# A nanobody against an Actinoplanes STAS domain-containing protein

A tyrosine flanked by leucines marks the helical face of the target, a STAS domain-containing protein from Actinoplanes. Acidic residues and an arginine lie around this hydrophobic patch. None of the nanobodies described here has been made or assayed, so structures and outcomes alike are computed.

Target sequence: MDQEHFTISSQPCRLNPDGIRECLILLTGEVDLAARDELRDTLLAVIDRERPDQLVVDLAEVTFLDSEAIGALLDGYLATLITRTVFQLTNANTMIRRVLQILDLQELLCPGS

Starting nanobody: QVQLQESGGGLVQAGGSLRLSCAASEHLSSGSPVGWFRQAPGKEREFVAAILLSGDYAYYADSVKGRFTISRDNAKRTQYLQMSSLKPEDTAVYYCAARTIRRGSSYNSAEEYWGQGTQVTVSS

Structure prediction before any mutation:
Amino acid sequence: MDQEHFTISSQPCRLNPDGIRECLILLTGEVDLAARDELRDTLLAVIDRERPDQLVVDLAEVTFLDSEAIGALLDGYLATLITRTVFQLTNANTMIRRVLQILDLQELLCPGS
Amino acid sequence: QVQLQESGGGLVQAGGSLRLSCAASEHLSSGSPVGWFRQAPGKEREFVAAILLSGDYAYYADSVKGRFTISRDNAKRTQYLQMSSLKPEDTAVYYCAARTIRRGSSYNSAEEYWGQGTQVTVSS
Repeated sequence: MDQEHFTISSQPCRLNPDGIRECLILLTGEVDLAARDELRDTLLAVIDRERPDQLVVDLAEVTFLDSEAIGALLDGYLATLITRTVFQLTNANTMIRRVLQILDLQELLCPGS
Repeated sequence: QVQLQESGGGLVQAGGSLRLSCAASEHLSSGSPVGWFRQAPGKEREFVAAILLSGDYAYYADSVKGRFTISRDNAKRTQYLQMSSLKPEDTAVYYCAARTIRRGSSYNSAEEYWGQGTQVTVSS
């Protein structure tokens, strides 16, 4: 069996004390073309079904992120216009932060992280 | 505050084309999305298309893929929706929308801006 080099995990969405619904998606490993469709579908499903106030994609365990995976993230980002969801990326390593800066996507990064 | 002004709506026969324009009163950051929604009589407002202001990435609803193209002229602070192969089902009020991200101390927030809408009517 071929082994996938990534995981995509949606956590249960939480309602915090301020009344903000937050959903978290954890990514691990090498997130590339092999992950693209699953990542896009997961993002769109969470946005549509949960309609959260905030959606956070946690990149702490991501070792590689290419243009195909970034395209899937952007599909999710643009889809948040539909539900008025605030989209954020967090815990990106230095290389991934630089890629986002080159693409003028640094606005998606969590503040203070 | 950002103000959005739509233009280009009108009456067109099925199979025809129409271009909508949306001008913004001020520049938006490159990571800010702008887009179009539409609302037909008796239906909920639905997403049509969006583009990042960098102009490199666009996202379309399945119902319009291949027929509509969204584009941006940053120098004019104007986005365009080129609609082709129009169908009576495309009849709706089309709204321009923009979102800006404001960085907060713990979490980001977003501001949404909407135009007044422009009517598109496609006759058979």

Numbering is sequential along each chain and follows no antibody scheme. Each round applies one or more swaps to the parent sequence, meaning the best design so far.

At the outset, the binder's CDR1 lies by target Y77, D104 and E107, while CDR2 covers the helix from G71 to A79. Framework residues F37 and F47 meet target L81 and I82, and CDR3 reaches R84, Q88 and the stretch from L109 to P111.

## CDR3 and the target's strands

Round 1 tests Y107->G, and the predicted takeaway is that binding deteriorates. Binder Y107 hydrogen bonds to target E22 and rests against both E22 and Q54. Glycine has no side chain to span that distance and only grazes Q88 and C110. The lost reach probably explains the result, although added loop flexibility may contribute.

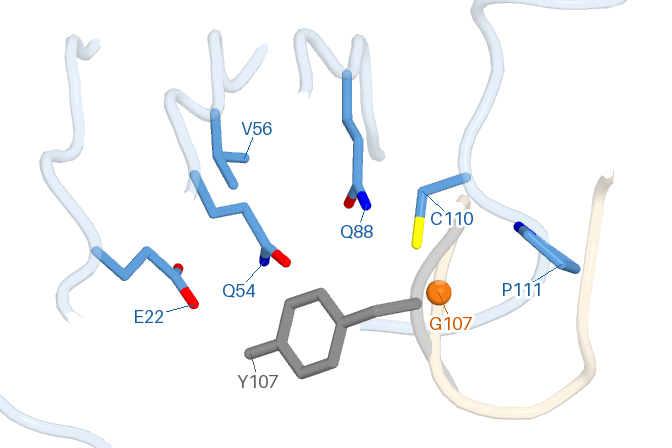
Y107->G near target E22, Q54 and Q88, with the old side chain in gray, the new one in orange and target residues in blue. The close-ups each come from a single predicted structure, whose polar contacts are dashed; only those that persist from model to model count as bonds in the text.

## CDR1, CDR2 and the acidic residues

In round 2, it is G31->K that is examined, and modelled binding worsens. The backbone of binder G31 hydrogen bonds to target Y77. Lysine keeps that bond, lies against D104 and E107, and forms a salt bridge with D104, while binder P33 loses contact with target L81. The new charge pairing looks attractive, but fitting a side chain here may disturb the loop.

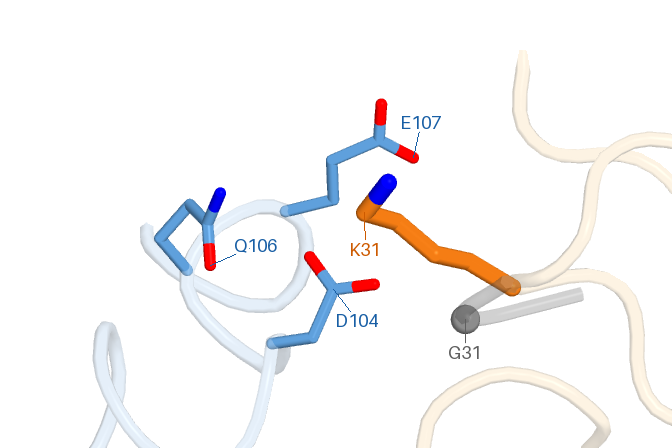
G31->K beside target D104, Q106 and E107.

The G31->D variant of round 3 is predicted to be a weaker binder than the parent sequence. Aspartate also keeps the bond to Y77, but it brings a negative charge against target E107, and binder S29 loses its hydrogen bond to that residue. In CDR2, A50 gains target L78, while L52 loses L74 and Y59 loses A79. Repulsion may add to the cost, but since both charges fare poorly, the position probably favors glycine's small size or backbone freedom.

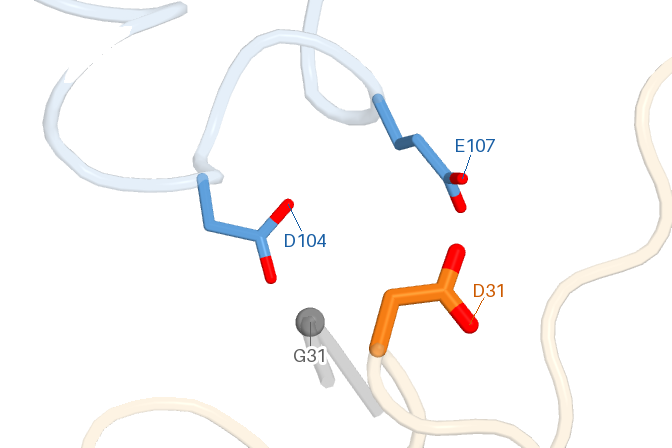
G31->D beside target D104 and E107.

In round 4, G31->R + Y59->V appears strongly unfavorable to predicted binding. Arginine lies against target E107 but lacks the backbone bond to Y77. Binder Y59 spreads across target D75, L78 and A79, whereas the shorter valine reaches only L78. Either loss could matter, and the pair does not separate them.

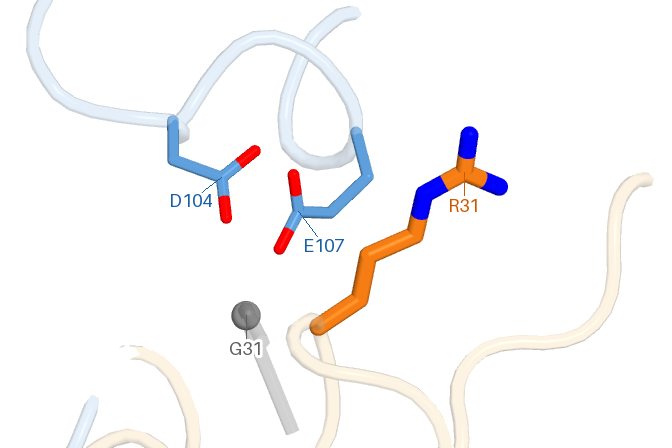
G31->R with target D104 and E107.

For S30->H + Y59->T in round 5, the computed result is that binding deteriorates. Histidine keeps the serine's contact with target D104 and adds a hydrogen bond. Threonine, like valine, retains only L78 of the tyrosine's partners. Reduced coverage of the helix is a plausible cause, though neither swap is tested alone.

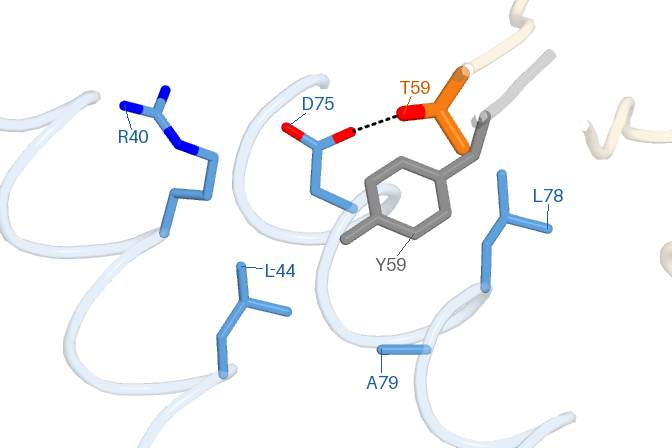
Y59->T facing target L44, D75, L78 and A79.

## The end of the helix

Round 6 concerns R99->Y, with which predicted binding worsens sharply. Binder R99 hydrogen bonds to the backbone of target T80 and T85 and lies along L81 and R84. Tyrosine preserves the contacts with T85 and L81 but gives up T80 and R84, and binder R45 now sits near the like-charged target R84. Arginine's branched tip can donate hydrogen bonds to several backbone carbonyls at once, which probably suits this helix end better than a single hydroxyl does.

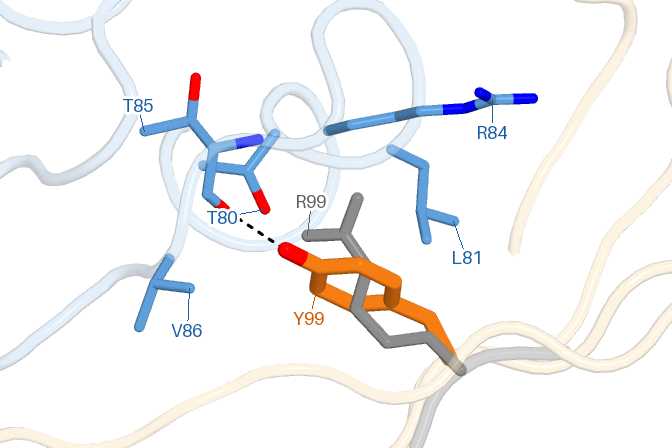
R99->Y among target T80, L81, R84 and T85.

## CDR1 and CDR2 along the helical face

Set against the parent sequence, the S30->R + P33->A variant of round 7 is a stronger predicted binder. Arginine turns the serine's simple contact with target D104 into a salt bridge. Proline touches target Y77, L78 and L81, whereas alanine keeps only Y77. Nearby, binder A50 takes over contact with L78 from L52, and binder Y107 leaves target Q54.

The salt bridge may drive the gain, or removing proline may let the loop settle, but the credit belongs to the pair. Both swaps are carried forward in the new parent sequence.

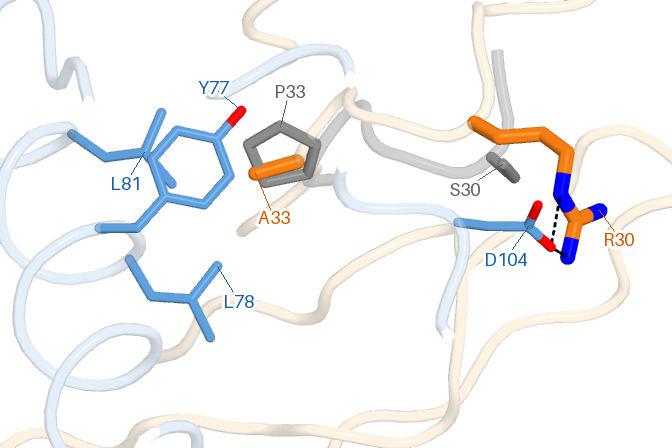
S30->R + P33->A with target Y77, L78, L81 and D104.

Round 8 introduces I51->L, which the prediction finds highly unfavorable to binding. Both side chains merely brush target L78, so the contacts do not explain the drop. Isoleucine may help support the shape of CDR2 from within the nanobody.

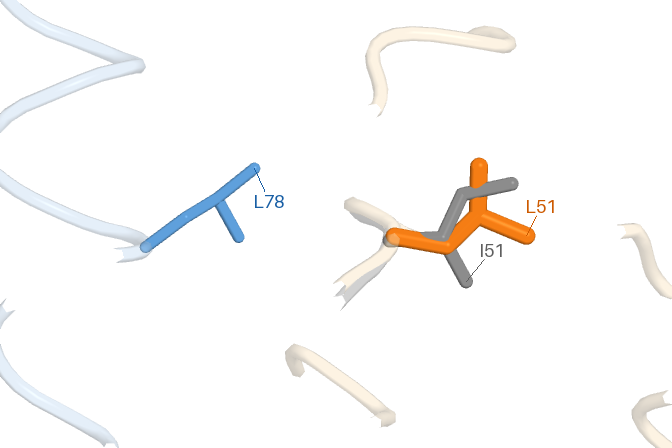
I51->L near target L78.

The takeaway for S54->R + Y57->N in round 9 is that binding is expected to deteriorate. Binder S54 touches target D104, but arginine instead lies against L103 and L105 and hydrogen bonds to the L103 backbone. Binder Y57 covers target G71, L74, D75 and L78, with hydrogen bonds to the G71 backbone and D75. Asparagine retains only the L74 contact.

The surrounding fit also changes. Binder A33 trades target Y77 for L81, L52 gains L78, Y59 gains I82, and F37 loses L81 and I82. The lost hydrogen bonds and framework contacts may outweigh the gains, though neither swap can be singled out.

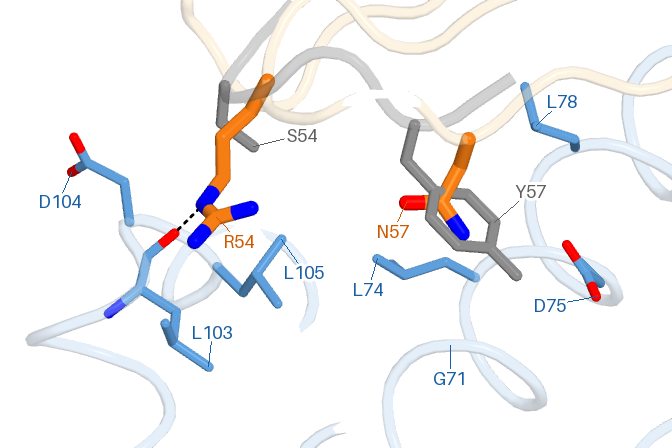
S54->R + Y57->N with target G71, L74, D75, L103 and L105.

## CDR3 and the bordering loops

In round 10, the swap is E112->K, and computed binding worsens. Binder E112 forms a salt bridge with target R84. Lysine leaves that partner, contacts L81 and hydrogen bonds to the backbone of L81 and T83. These bonds apparently do not make up for the lost charge pair.

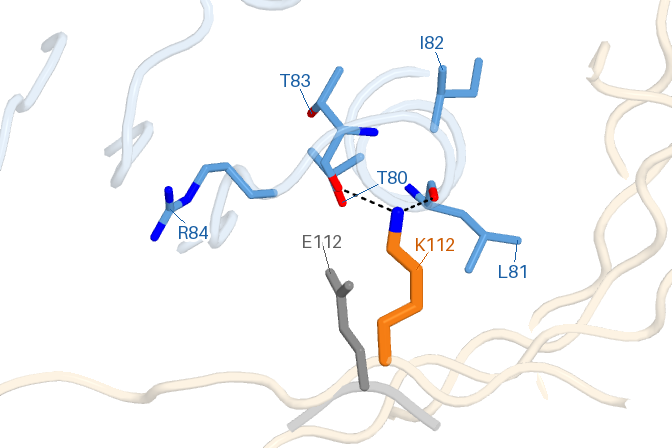
E112->K near target L81, T83 and R84.

The I101->K + S106->A variant of round 11 is modelled as a much weaker binder than the parent sequence. Lysine touches target E107, as isoleucine does, without forming a salt bridge. Binder S106 only skims target C110 and P111, and alanine has no persistent contact.

The nanobody also shifts on the target: binder S29 loses its hydrogen bond to E107, F47 leaves I82, and Y57 no longer rests against D75. This wider displacement may explain the large drop, but it cannot be assigned to either swap.

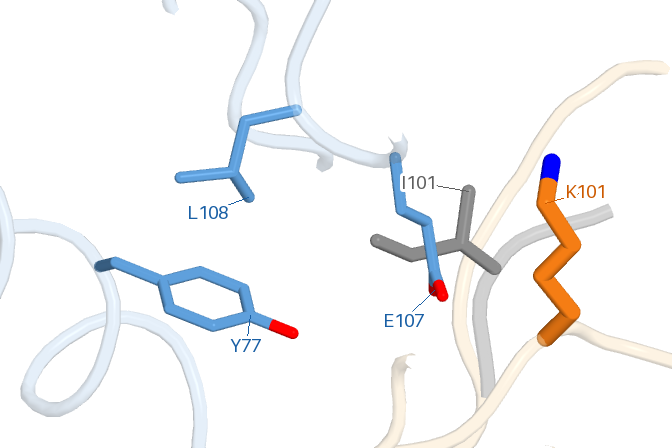
I101->K beside target Y77, E107 and L108.

In round 12, S29->N + R103->V seems unfavorable to modelled binding. Asparagine keeps the serine's hydrogen bond to target E107 and adds further contact there. Valine still touches P111 but cannot reproduce the arginine's hydrogen bond to the L109 backbone. Binder I101 gains target Y77. The missing backbone bond is a likely cost, although the asparagine's effect is not isolated.

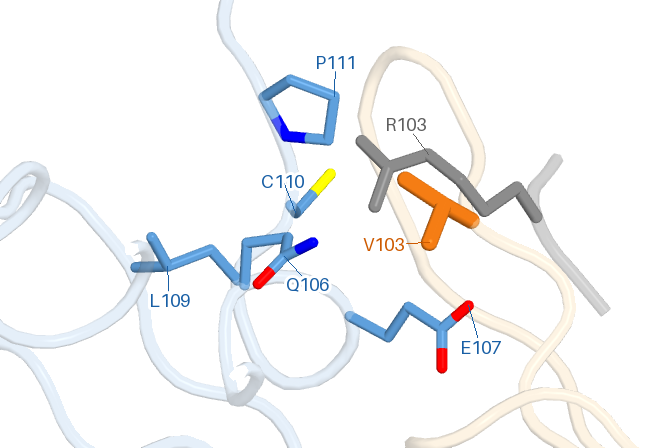
R103->V with target L109, C110 and P111.

## The CDR2 edge and the CDR3 tip

For Y59->R + Y107->A in round 13, the prediction is that binding deteriorates. In the current parent sequence, binder Y59 spans target L44, D75, L78 and A79. Arginine keeps only L78 and makes no salt bridge with D75. Binder Y107 now rests on target Q88, whereas alanine makes only glancing contact with Q54, Q88 and P111. Binder I101 again gains Y77. The result fits earlier hints that both positions benefit from a broad aromatic side chain.

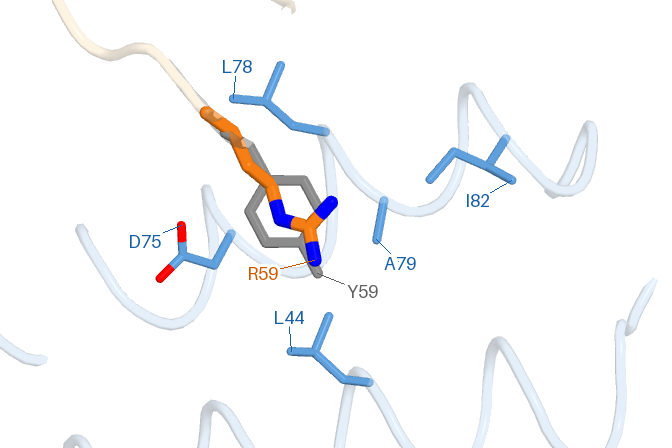
Y59->R facing target L44, D75, L78 and A79.

Round 14 examines S54->L, and predicted binding worsens greatly. Leucine touches target D104 just as serine does. Binder L52 gains target L78, while binder N108 loses a hydrogen bond to the E107 backbone. These modest changes hardly account for so large a drop. A bulky nonpolar group may crowd the site or shield D104 from water.

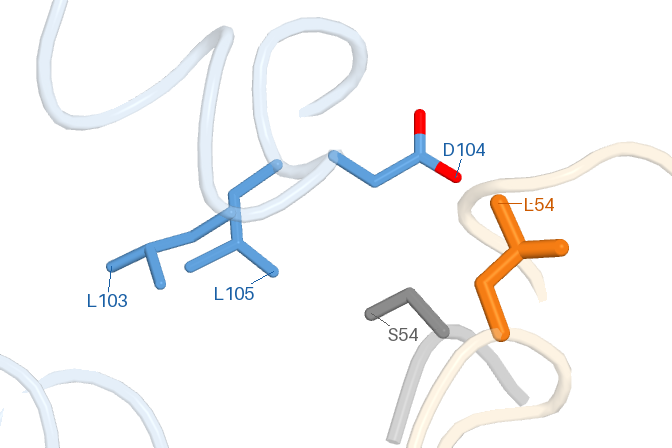
S54->L beside target L103, D104 and L105.

Compared with the parent sequence, the Y57->H variant of round 15 is predicted to bind more strongly. Histidine preserves the hydrogen bonds to the target's G71 backbone and D75 and still lies against G71 and L74, though it gives up the tyrosine's packing against D75 and L78. Elsewhere, binder A33 gains target L81 and Y107 regains Q54. The smaller ring may allow a better overall fit while keeping the polar contacts that asparagine lacks in round 9. This swap joins the parent sequence.

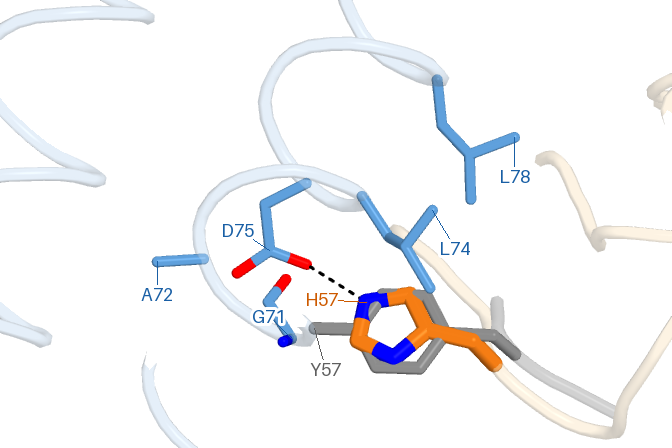
Y57->H with target G71, L74, D75 and L78.

In round 16, N108->T appears unfavorable to computed binding. Binder N108 bonds through its backbone to target Q88, touches Q88 and P111, and hydrogen bonds to the backbone of E107 and L109. Threonine keeps only the packing against Q88, while binder I101 gains Y77. Its shorter, branched side chain probably cannot sustain the network that asparagine's amide supports.

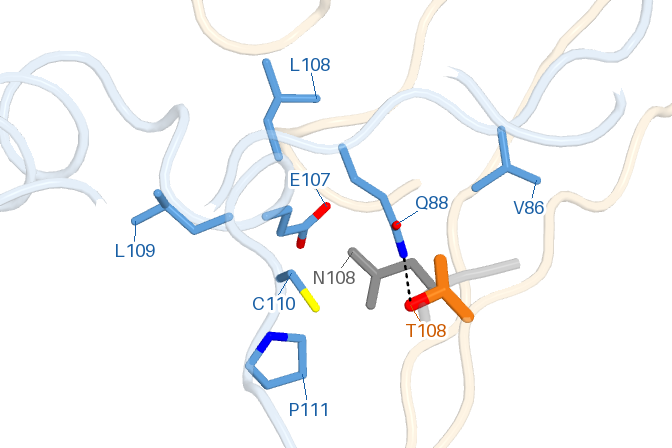
N108->T among target Q88, E107, L109 and P111.

## The whole interface

The best design carries S30->R + P33->A + Y57->H. Its predicted binding is far better than that of the starting nanobody, and its interface is modelled with confidence.

Final nanobody: QVQLQESGGGLVQAGGSLRLSCAASEHLSRGSAVGWFRQAPGKEREFVAAILLSGDHAYYADSVKGRFTISRDNAKRTQYLQMSSLKPEDTAVYYCAARTIRRGSSYNSAEEYWGQGTQVTVSS

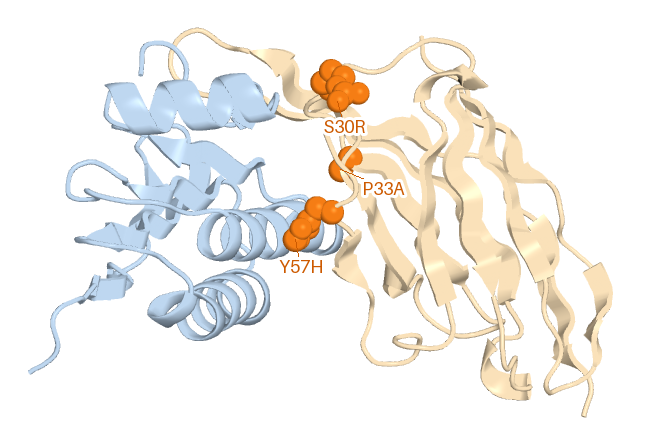
The final complex, with the target in pale blue, the binder in pale orange and the side chains that differ from the start as orange spheres.

The predictions favor a binder that covers the hydrophobic helix and secures its borders with well-placed polar groups. Binder A33, F37, F47, A50 and L52 together cover target L74, Y77, L78, L81 and I82. Beside them, position 57 favors a compact ring that hydrogen bonds to G71 and D75, and position 59 appears to need tyrosine's breadth.

At the borders, the favored charge pairs are binder R30 with target D104, supported only in combination with A33, and binder E112 with target R84. Binder R99 and N108, and probably R103, supply important hydrogen bonds to the target backbone, while position 107 favors tyrosine over glycine.

The predictions argue against charged side chains in place of binder G31, bulk at S54, leucine in place of I51 and charge reversal at E112. They favor added polar contacts only where the surrounding fit holds, since a new salt bridge or hydrogen bond can still accompany weaker modelled binding.